# Side-chain swaps in a minibinder against a Bacillota CAAX protease

The target was a CAAX protease from Bacillota.

Target sequence: MVTDLSANNNIKKPTTFEEQIEILKARNMVISDVEKAKNILKRISYYRLSAYMLTLKENDRFYDGVSLEDVYNLYEFDKKLRNLLLGMLESIEITFRTHIAYLLAHKYGPIGYLDKNNFQNDQYHNDMILQINKEIDRSDELFIKHYKDKYKGIFPIWVAIEVTSFGLLSKIFSNMKNVDKKEIAESYYNIPYRYIESWLYVFSTIRNICAHYGRLYNRKLTITPRLDKKDKMKGINNNSIFSVLYIMGKVYLNKPAWESFVTNIKALIEEYENVDIKLMGFPAKWETLLRQVQ

Starting minibinder: SPDNDQSYFEYMQIVYAWDTFTLAQFKAKMIALAEKYKGDNQAAFEQAKADVEAAEDKGEVNQAMYDFLGEAFGPDDDDR

The predicted pose of the binder on its target:
Amino acid sequence: MVTDLSANNNIKKPTTFEEQIEILKARNMVISDVEKAKNILKRISYYRLSAYMLTLKENDRFYDGVSLEDVYNLYEFDKKLRNLLLGMLESIEITFRTHIAYLLAHKYGPIGYLDKNNFQNDQYHNDMILQINKEIDRSDELFIKHYKDKYKGIFPIWVAIEVTSFGLLSKIFSNMKNVDKKEIAESYYNIPYRYIESWLYVFSTIRNICAHYGRLYNRKLTITPRLDKKDKMKGINNNSIFSVLYIMGKVYLNKPAWESFVTNIKALIEEYENVDIKLMGFPAKWETLLRQVQ
Amino acid sequence: SPDNDQSYFEYMQIVYAWDTFTLAQFKAKMIALAEKYKGDNQAAFEQAKADVEAAEDKGEVNQAMYDFLGEAFGPDDDDR
Repeated sequence: MVTDLSANNNIKKPTTFEEQIEILKARNMVISDVEKAKNILKRISYYRLSAYMLTLKENDRFYDGVSLEDVYNLYEFDKKLRNLLLGMLESIEITFRTHIAYLLAHKYGPIGYLDKNNFQNDQYHNDMILQINKEIDRSDELFIKHYKDKYKGIFPIWVAIEVTSFGLLSKIFSNMKNVDKKEIAESYYNIPYRYIESWLYVFSTIRNICAHYGRLYNRKLTITPRLDKKDKMKGINNNSIFSVLYIMGKVYLNKPAWESFVTNIKALIEEYENVDIKLMGFPAKWETLLRQVQ
Repeated sequence: SPDNDQSYFEYMQIVYAWDTFTLAQFKAKMIALAEKYKGDNQAAFEQAKADVEAAEDKGEVNQAMYDFLGEAFGPDDDDR
């Protein structure tokens, strides 16, 4: 039996919930109800909560009056924000699947996406086809099984596109002919295709952050949306989550649902009084900017 | 223009693969792109190179390239 439990390594020993509370108190956190604090730590690990402590302390010391409930409220705000964004991102993804499938099918035929001559780069086209086939092969969806059975594994674009991730969808759009990208961007949005191409990839990265429970609060984006000079002059920082909300409004075609989304963002911000929306790049006129983006 | 379209296409392909690069490799790819497509705008290239070299992460490199793509190709890319 291997029983050597030498502590001579770089990995820290586990701490009890009680020890975690003592660490937080030693760092100046206010914890007046220890049982409530333990219940929070039982549901949300200390490590996960620590990502929401960054803005509430300096030099590893919490600002005076900061409680674990303040940290928990930031965590809950961010969780609800991710859920609102995921709903919008789903709608946008499905809409762009529709645009791409429609153009490719009507211009090049139902299986024209298989012809590399309808795209810009042959290697990227090969990679796209390999990825689509891989997703089709591993799919248990009934509509895929139907096409395997009925059409001997030959899939028209409107079926094949349904297995794509948002990331793959953005890469498909990028590799389409420039005249075809222009047709989609201009006919639906009256926006140059280079902006649409940038935004699709941004959306895919934000969707991945949201789906993996990543922190949006006080996040500086690495993959950033391209903004024109008019939008930059409105005080929108393209490295902030607000810039993502703004460009969602540029491409979201259902105006009443967009108005509802903005109202839901406002209600969420009002529910959580300790949230500093400037840390997400919200300018002073953020509500007006979002309601008037369309 | 064909160079404007092609430079942006190549830029996006580098961005799609950014997880496969170290920071140093990503910097080299973006500087090479800027040099390839600078045309007559040596000042825009030199600014992009300096900003890319000073960047501390890939996000800052990417921002420098957005600035370059706006400068090197002029208003038809930035006036929309």

All structures and outcomes described here were predicted by computation, and none was measured in an experiment.

## Y16F

The first mutant removed the hydroxyl from Tyr16, in binder helix 1. The tyrosine had hydrogen-bonded to the backbone of target Ser170 and rested against Lys171, Ser174 and Tyr201. Predicted affinity rose far above that of the starting design.

Phe16 gave up the hydrogen bond but kept the other contacts, and binder Tyr8 gained contact with target Arg226. The ring was probably what this site needed, while the hydroxyl may not have repaid the cost of shedding its water. This mutant became the working design.

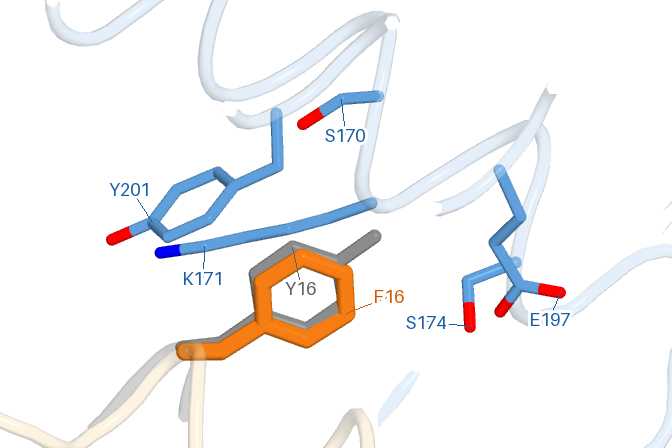
Y16F beside target Ser170, Lys171, Ser174, Glu197 and Tyr201, with the old side chain gray, the new one orange and target residues blue. Dashes in these pictures mark polar contacts in a single prediction; the text follows the consensus of the predictions, so the two can differ.

## D57W

Asp57, in a binder loop, formed a salt bridge with target Lys220 before it was swapped for tryptophan. D57W was predicted to be detrimental to binding, and the working design was unchanged.

The indole lay against target Lys220, Leu221 and Thr222, and binder Tyr66 gained packing against target Thr224. The added surface apparently did not compensate for the lost charge pair.

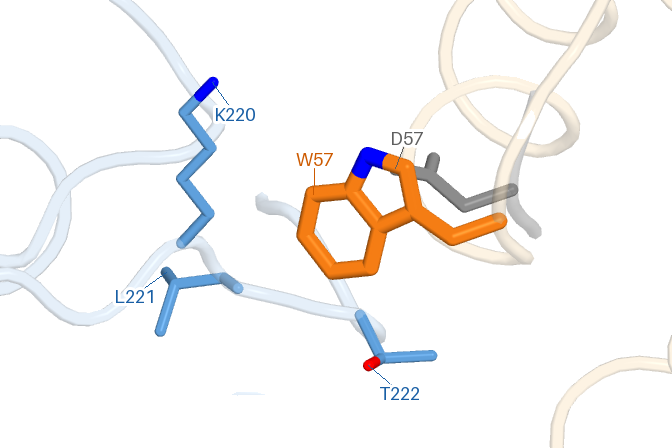
D57W with target Lys220, Leu221 and Thr222.

## N62Y+R80S

This mutant changed Asn62 in binder helix 4, which hydrogen-bonded to the backbone of target Thr222. It also changed the binder's terminal Arg80, which bonded to the backbone of target Asn190 and touched Pro192. Affinity was estimated to be much lower than that of the working design.

The binder could not be placed reliably on the target, so no contacts explained the loss. A crowded tyrosine, the missing arginine or both could have been responsible, and neither swap was kept.

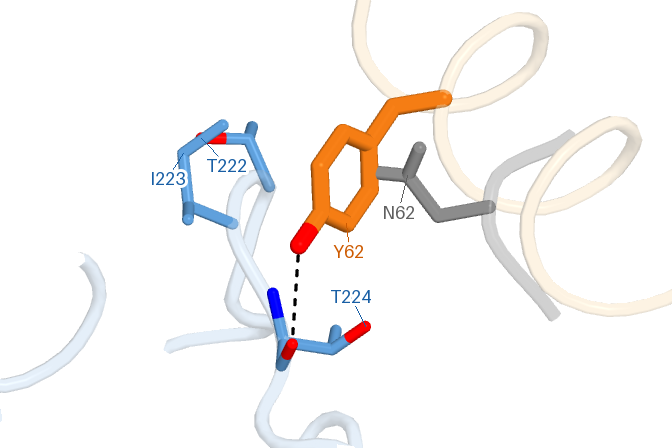
N62Y with target Thr222, Ile223 and Thr224.

## N62Q

Binder Asn62, with its bond to the target's Thr222 backbone, was next changed alone, to glutamine. Next to the working design, the N62Q mutant was predicted to bind better.

Gln62 retained that bond, added hydrogen bonds to the backbone and side chain of target Thr224, and touched Ile223. Binder Trp18 also gained a hydrogen bond to target Tyr201. An extra methylene probably let the same amide group reach more partners along the target loop. The swap was carried forward.

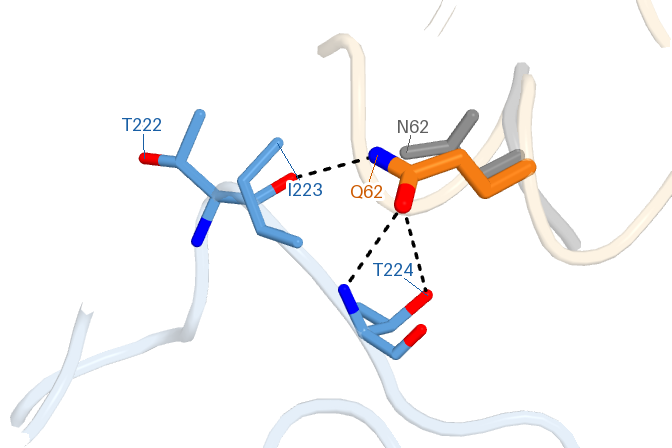
N62Q with target Thr222, Ile223 and Thr224.

## M12R

Met12, in binder helix 1, lay against target Glu197 and Ser198 and was replaced with arginine. Computed affinity sank far below that of the working design.

Arg12 touched Glu197 without forming a salt bridge and lost Ser198, while binder Tyr8 lost its contact with target Arg226. The swap probably put a charge in the interface without a well-placed partner, even with a glutamate nearby. Methionine stayed.

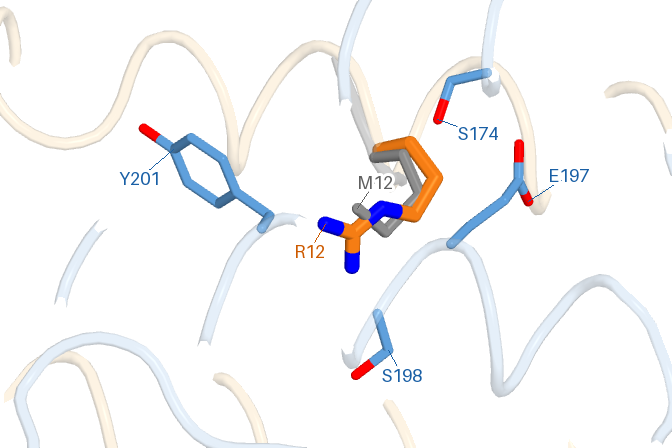
M12R with target Ser174, Glu197, Ser198 and Tyr201.

## Q63L

Leucine replaced Gln63 of binder helix 4, a hydrogen-bond partner of target Asn238. Relative to the working design, Q63L was predicted to be strongly detrimental.

Leu63 only grazed Asn238, and binder Tyr8 again lost contact with target Arg226. Leucine is close to glutamine in size, but its side chain cannot hydrogen-bond, which suggested that polarity mattered here. The swap was dropped.

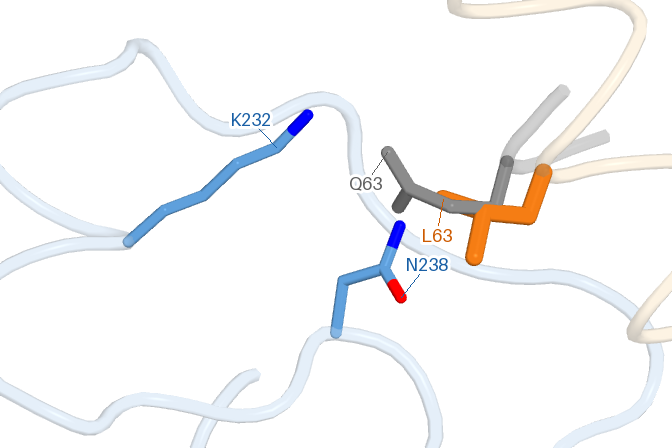
Q63L with target Lys232 and Asn238.

## G59Y

Gly59, in binder helix 4, made only glancing contact with target Leu221, Thr222 and Thr224. With tyrosine in its place, affinity was estimated to be far lower than that of the working design.

Tyr59 met target Thr224 and Asn239 and hydrogen-bonded to Asn238. Binder Phe9 and Gln63 gained contacts too. However, binder Trp18 lost both its hydrogen bond and its packing with target Tyr201, and the salt bridge from binder Asp57 to target Lys220 broke. The large ring seemed to gain its contacts by displacing more valuable ones, and glycine was retained.

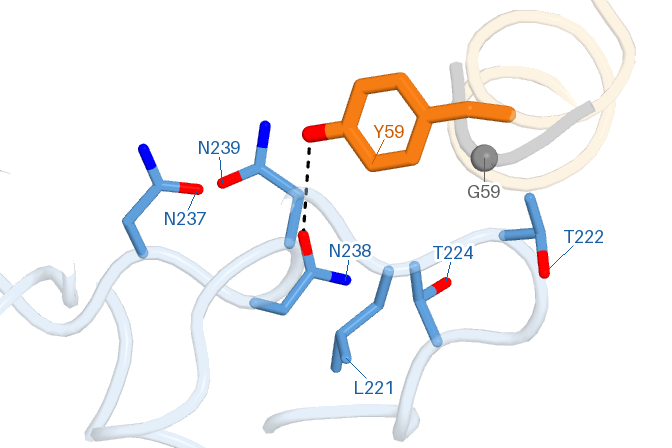
G59Y with target Leu221, Thr222, Thr224, Asn237, Asn238 and Asn239.

## Y8W

Tyr8, in binder helix 1, hydrogen-bonded to the backbone of target Arg194 and leaned on Arg194, Glu197 and Arg226. The mutant with tryptophan there was expected to bind better than the working design.

Trp8 kept those neighbors, extended to target Tyr193 and Ser198, and hydrogen-bonded to Glu197 in place of the backbone. Binder Asp5 gained a salt bridge with target Lys182, while binder Tyr66 lost its bond to Ser198. The broader ring probably covered this patch more fully while still offering a hydrogen-bond donor. Y8W joined the working design.

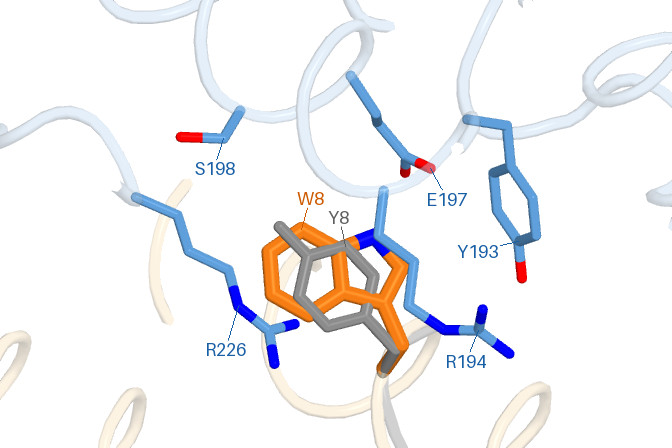
Y8W with target Tyr193, Arg194, Glu197, Ser198 and Arg226.

## N4K

Asn4, early in binder helix 1, only brushed target Arg194 and was swapped for lysine. Predicted affinity stayed about level with that of the working design.

Lys4 lay against Arg194, bringing like charges together. Binder Asp5 lost its bridge to target Lys182, and binder Trp8 lost contact with target Tyr193. In the binder's tail, Asp76 paired with target Arg226 and Asp78 met target Tyr195. Gains and losses may have canceled, and the swap was not adopted.

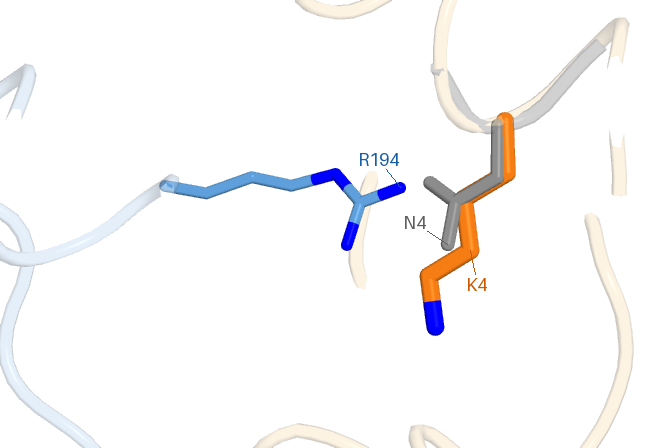
N4K with target Arg194.

## W8Y+D77F

This mutant returned binder Trp8, spread over the patch around target Glu197, to tyrosine. It also put phenylalanine at Asp77, a binder tail residue whose backbone hydrogen-bonded to target Arg194. The pair was predicted to be highly detrimental to binding.

Tyr8 regained its bond to the Arg194 backbone but lost the Glu197 bond and its contacts with target Tyr193, Ser198 and Arg226. Phe77 kept its backbone bond and lay against Arg194 and Arg226. The earlier result at position 8 suggested that losing tryptophan contributed, but the share of Phe77 could not be separated. Both swaps were set aside.

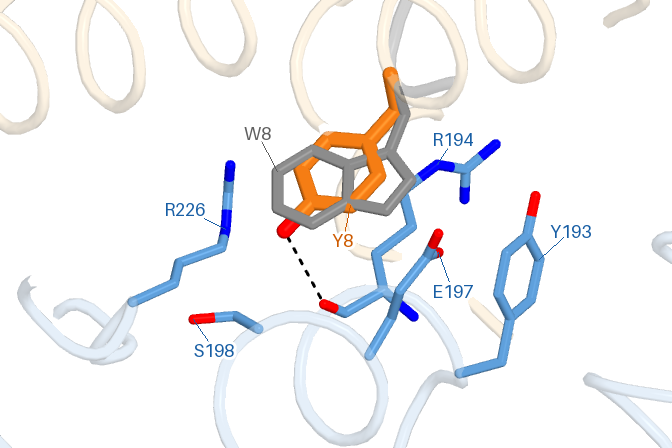
W8Y with target Tyr193, Arg194, Glu197, Ser198 and Arg226.

## G70D+D76P

Gly70, in binder helix 4, scarcely reached target Arg226, and Asp76 in the binder's tail had no consistent target contact. With aspartate and proline in their respective places, affinity was estimated to be higher than that of the working design.

Asp70 formed a salt bridge with Arg226, and Pro76 nestled among target Pro192, Arg194, Tyr195 and Arg226. On the other hand, binder Asp77 came near the like-charged target Asp228, and binder Asp5 lost its bridge to target Lys182. The new charge pair, a stiffer and better-seated tail, or both could have accounted for the gain. The swaps were carried forward together.

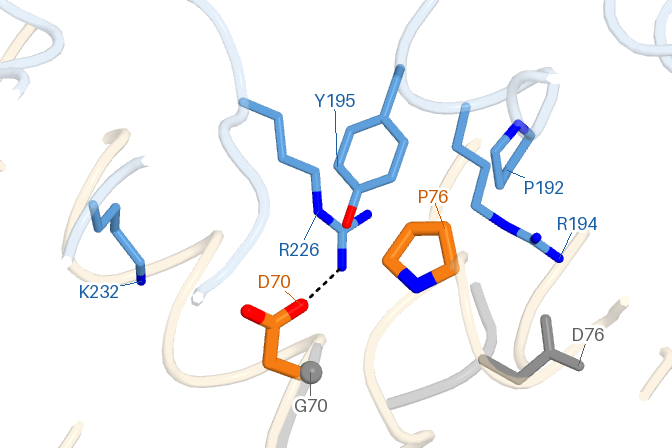
G70D+D76P with target Pro192, Arg194, Tyr195, Arg226 and Lys232.

## V15W

Val15, in binder helix 1, sat against target Tyr201 and Ile223 and was enlarged to tryptophan. Next to the working design, the mutant was predicted to bind worse.

Trp15 touched target Thr222 and Ile223, and its backbone hydrogen-bonded to Tyr201. Binder Met12 traded target Ser198 for Tyr201, and binder Trp18 lost its hold on Tyr201, as it had with G59Y. Although binder Gln62 and Gln63 gained contacts with target Thr224, the extra bulk probably disturbed an already close fit. Valine stayed.

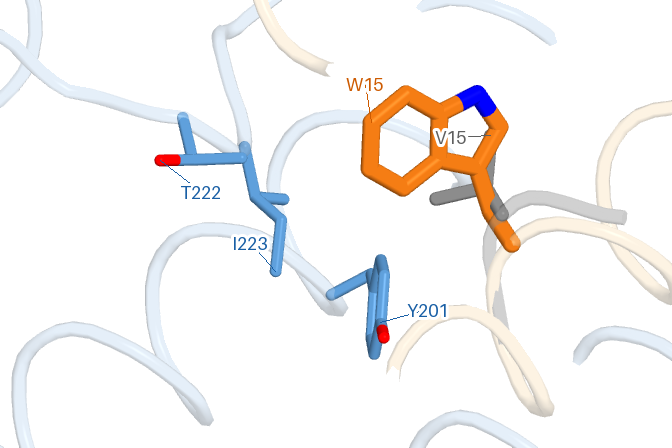
V15W with target Tyr201, Thr222 and Ile223.

## K58T+D77I

Lys58, in binder helix 4, lightly touched target Thr222, while binder Asp77 rested on target Tyr195 near Asp228. When they became threonine and isoleucine, computed affinity remained about level with that of the working design.

Thr58 hydrogen-bonded to the Thr222 backbone. Ile77 removed the like-charge pairing but only skimmed target Pro192. Binder Asp78 approached the like-charged target Glu186, binder Asp79 switched its salt bridge from target Arg194 to Lys182, and binder Trp18 and Arg80 lost hydrogen bonds. The changes appeared to offset one another, and neither swap was kept.

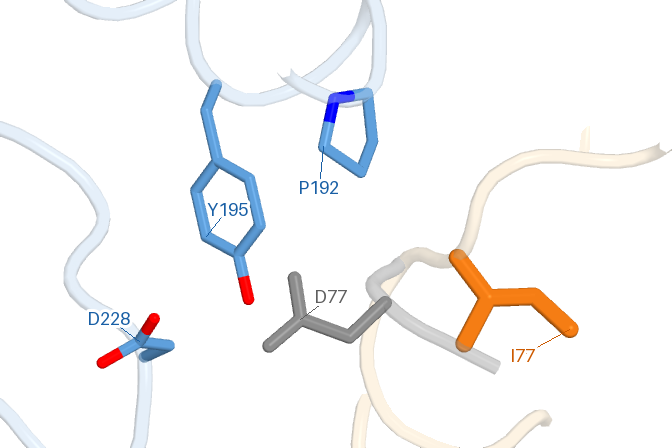
D77I with target Pro192, Tyr195 and Asp228.

## L69F

Leu69, in binder helix 4, had marginal contact with target Arg226 and was swapped for phenylalanine. L69F was predicted to be roughly neutral for binding.

Phe69 engaged Arg226 no more than leucine had, and binder Trp8 lost its packing against target Glu197. The position probably lay too far toward the rim for a larger side chain to help. The working design kept leucine.

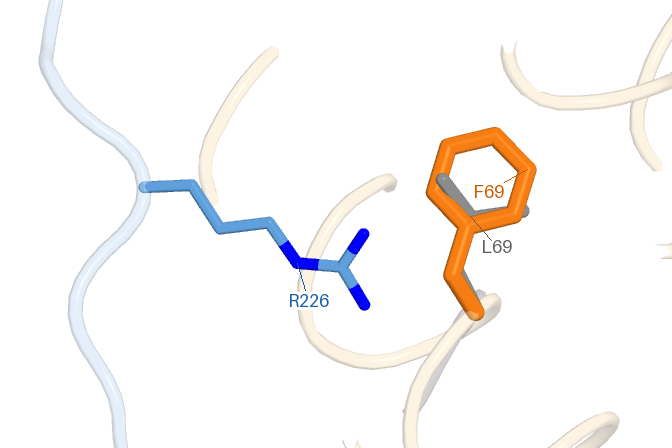
L69F with target Arg226.

## E60A

Glu60, in binder helix 4, formed a salt bridge with target Lys220 and was trimmed to alanine. Affinity was estimated to be close to that of the working design.

Ala60 made no lasting contact with the target. The bridge may have been dispensable because binder Asp57 also paired with Lys220. With no advantage predicted, Glu60 was retained.

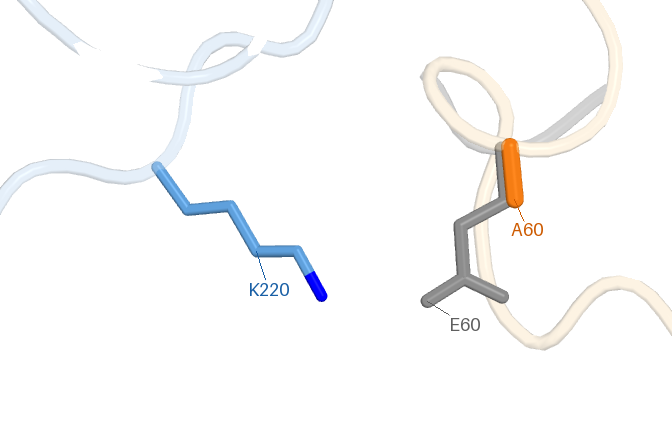
E60A with target Lys220.

## The final design: Y8W+Y16F+N62Q+G70D+D76P

The best design of the series was the working design reached with G70D+D76P. It was predicted to bind far better than the start, and its interface was modelled with confidence.

Final sequence: SPDNDQSWFEYMQIVFAWDTFTLAQFKAKMIALAEKYKGDNQAAFEQAKADVEAAEDKGEVQQAMYDFLDEAFGPPDDDR

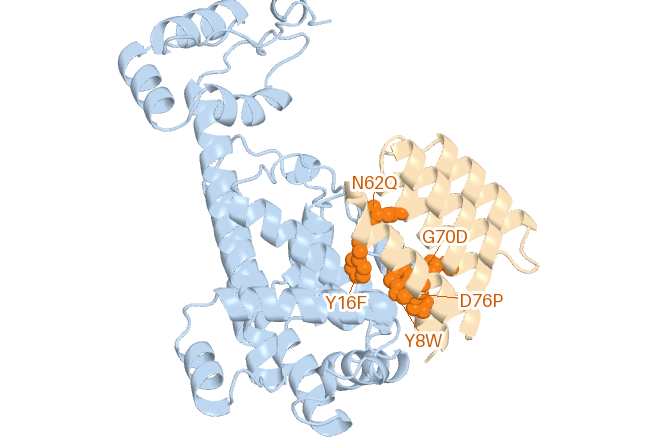
The whole final complex, with the target pale blue, the binder pale orange and the side chains that differ from the start as orange spheres.

## What this target wanted from a binder

In binder helix 1, the predictions favored largely nonpolar side chains of well-matched size. Tryptophan at position 8 covered the patch around target Arg194 and Glu197, and phenylalanine at 16 suited target Lys171, Ser174 and Tyr201 much better than tyrosine did. Methionine was preferred to arginine at 12, and valine to tryptophan at 15, with binder Trp18 left in contact with target Tyr201.

In and around binder helix 4, they favored polar partners: glutamine at 62 for target Thr222 and Thr224, glutamine at 63 for target Asn238, and aspartate at 57 for target Lys220. Binder Asp70 and the tail's Pro76, both touching target Arg226, were favored as a pair. Binder Asp5, Phe9, Gln13 and Tyr66 also lined the interface but were never varied.

The swaps tried at binder positions 4, 60 and 69 made little predicted difference. The changes to avoid were a positive charge at 12, loss of the amide at 63, and large aromatic rings at 15, 57 or 59, where new contacts came at the expense of existing ones.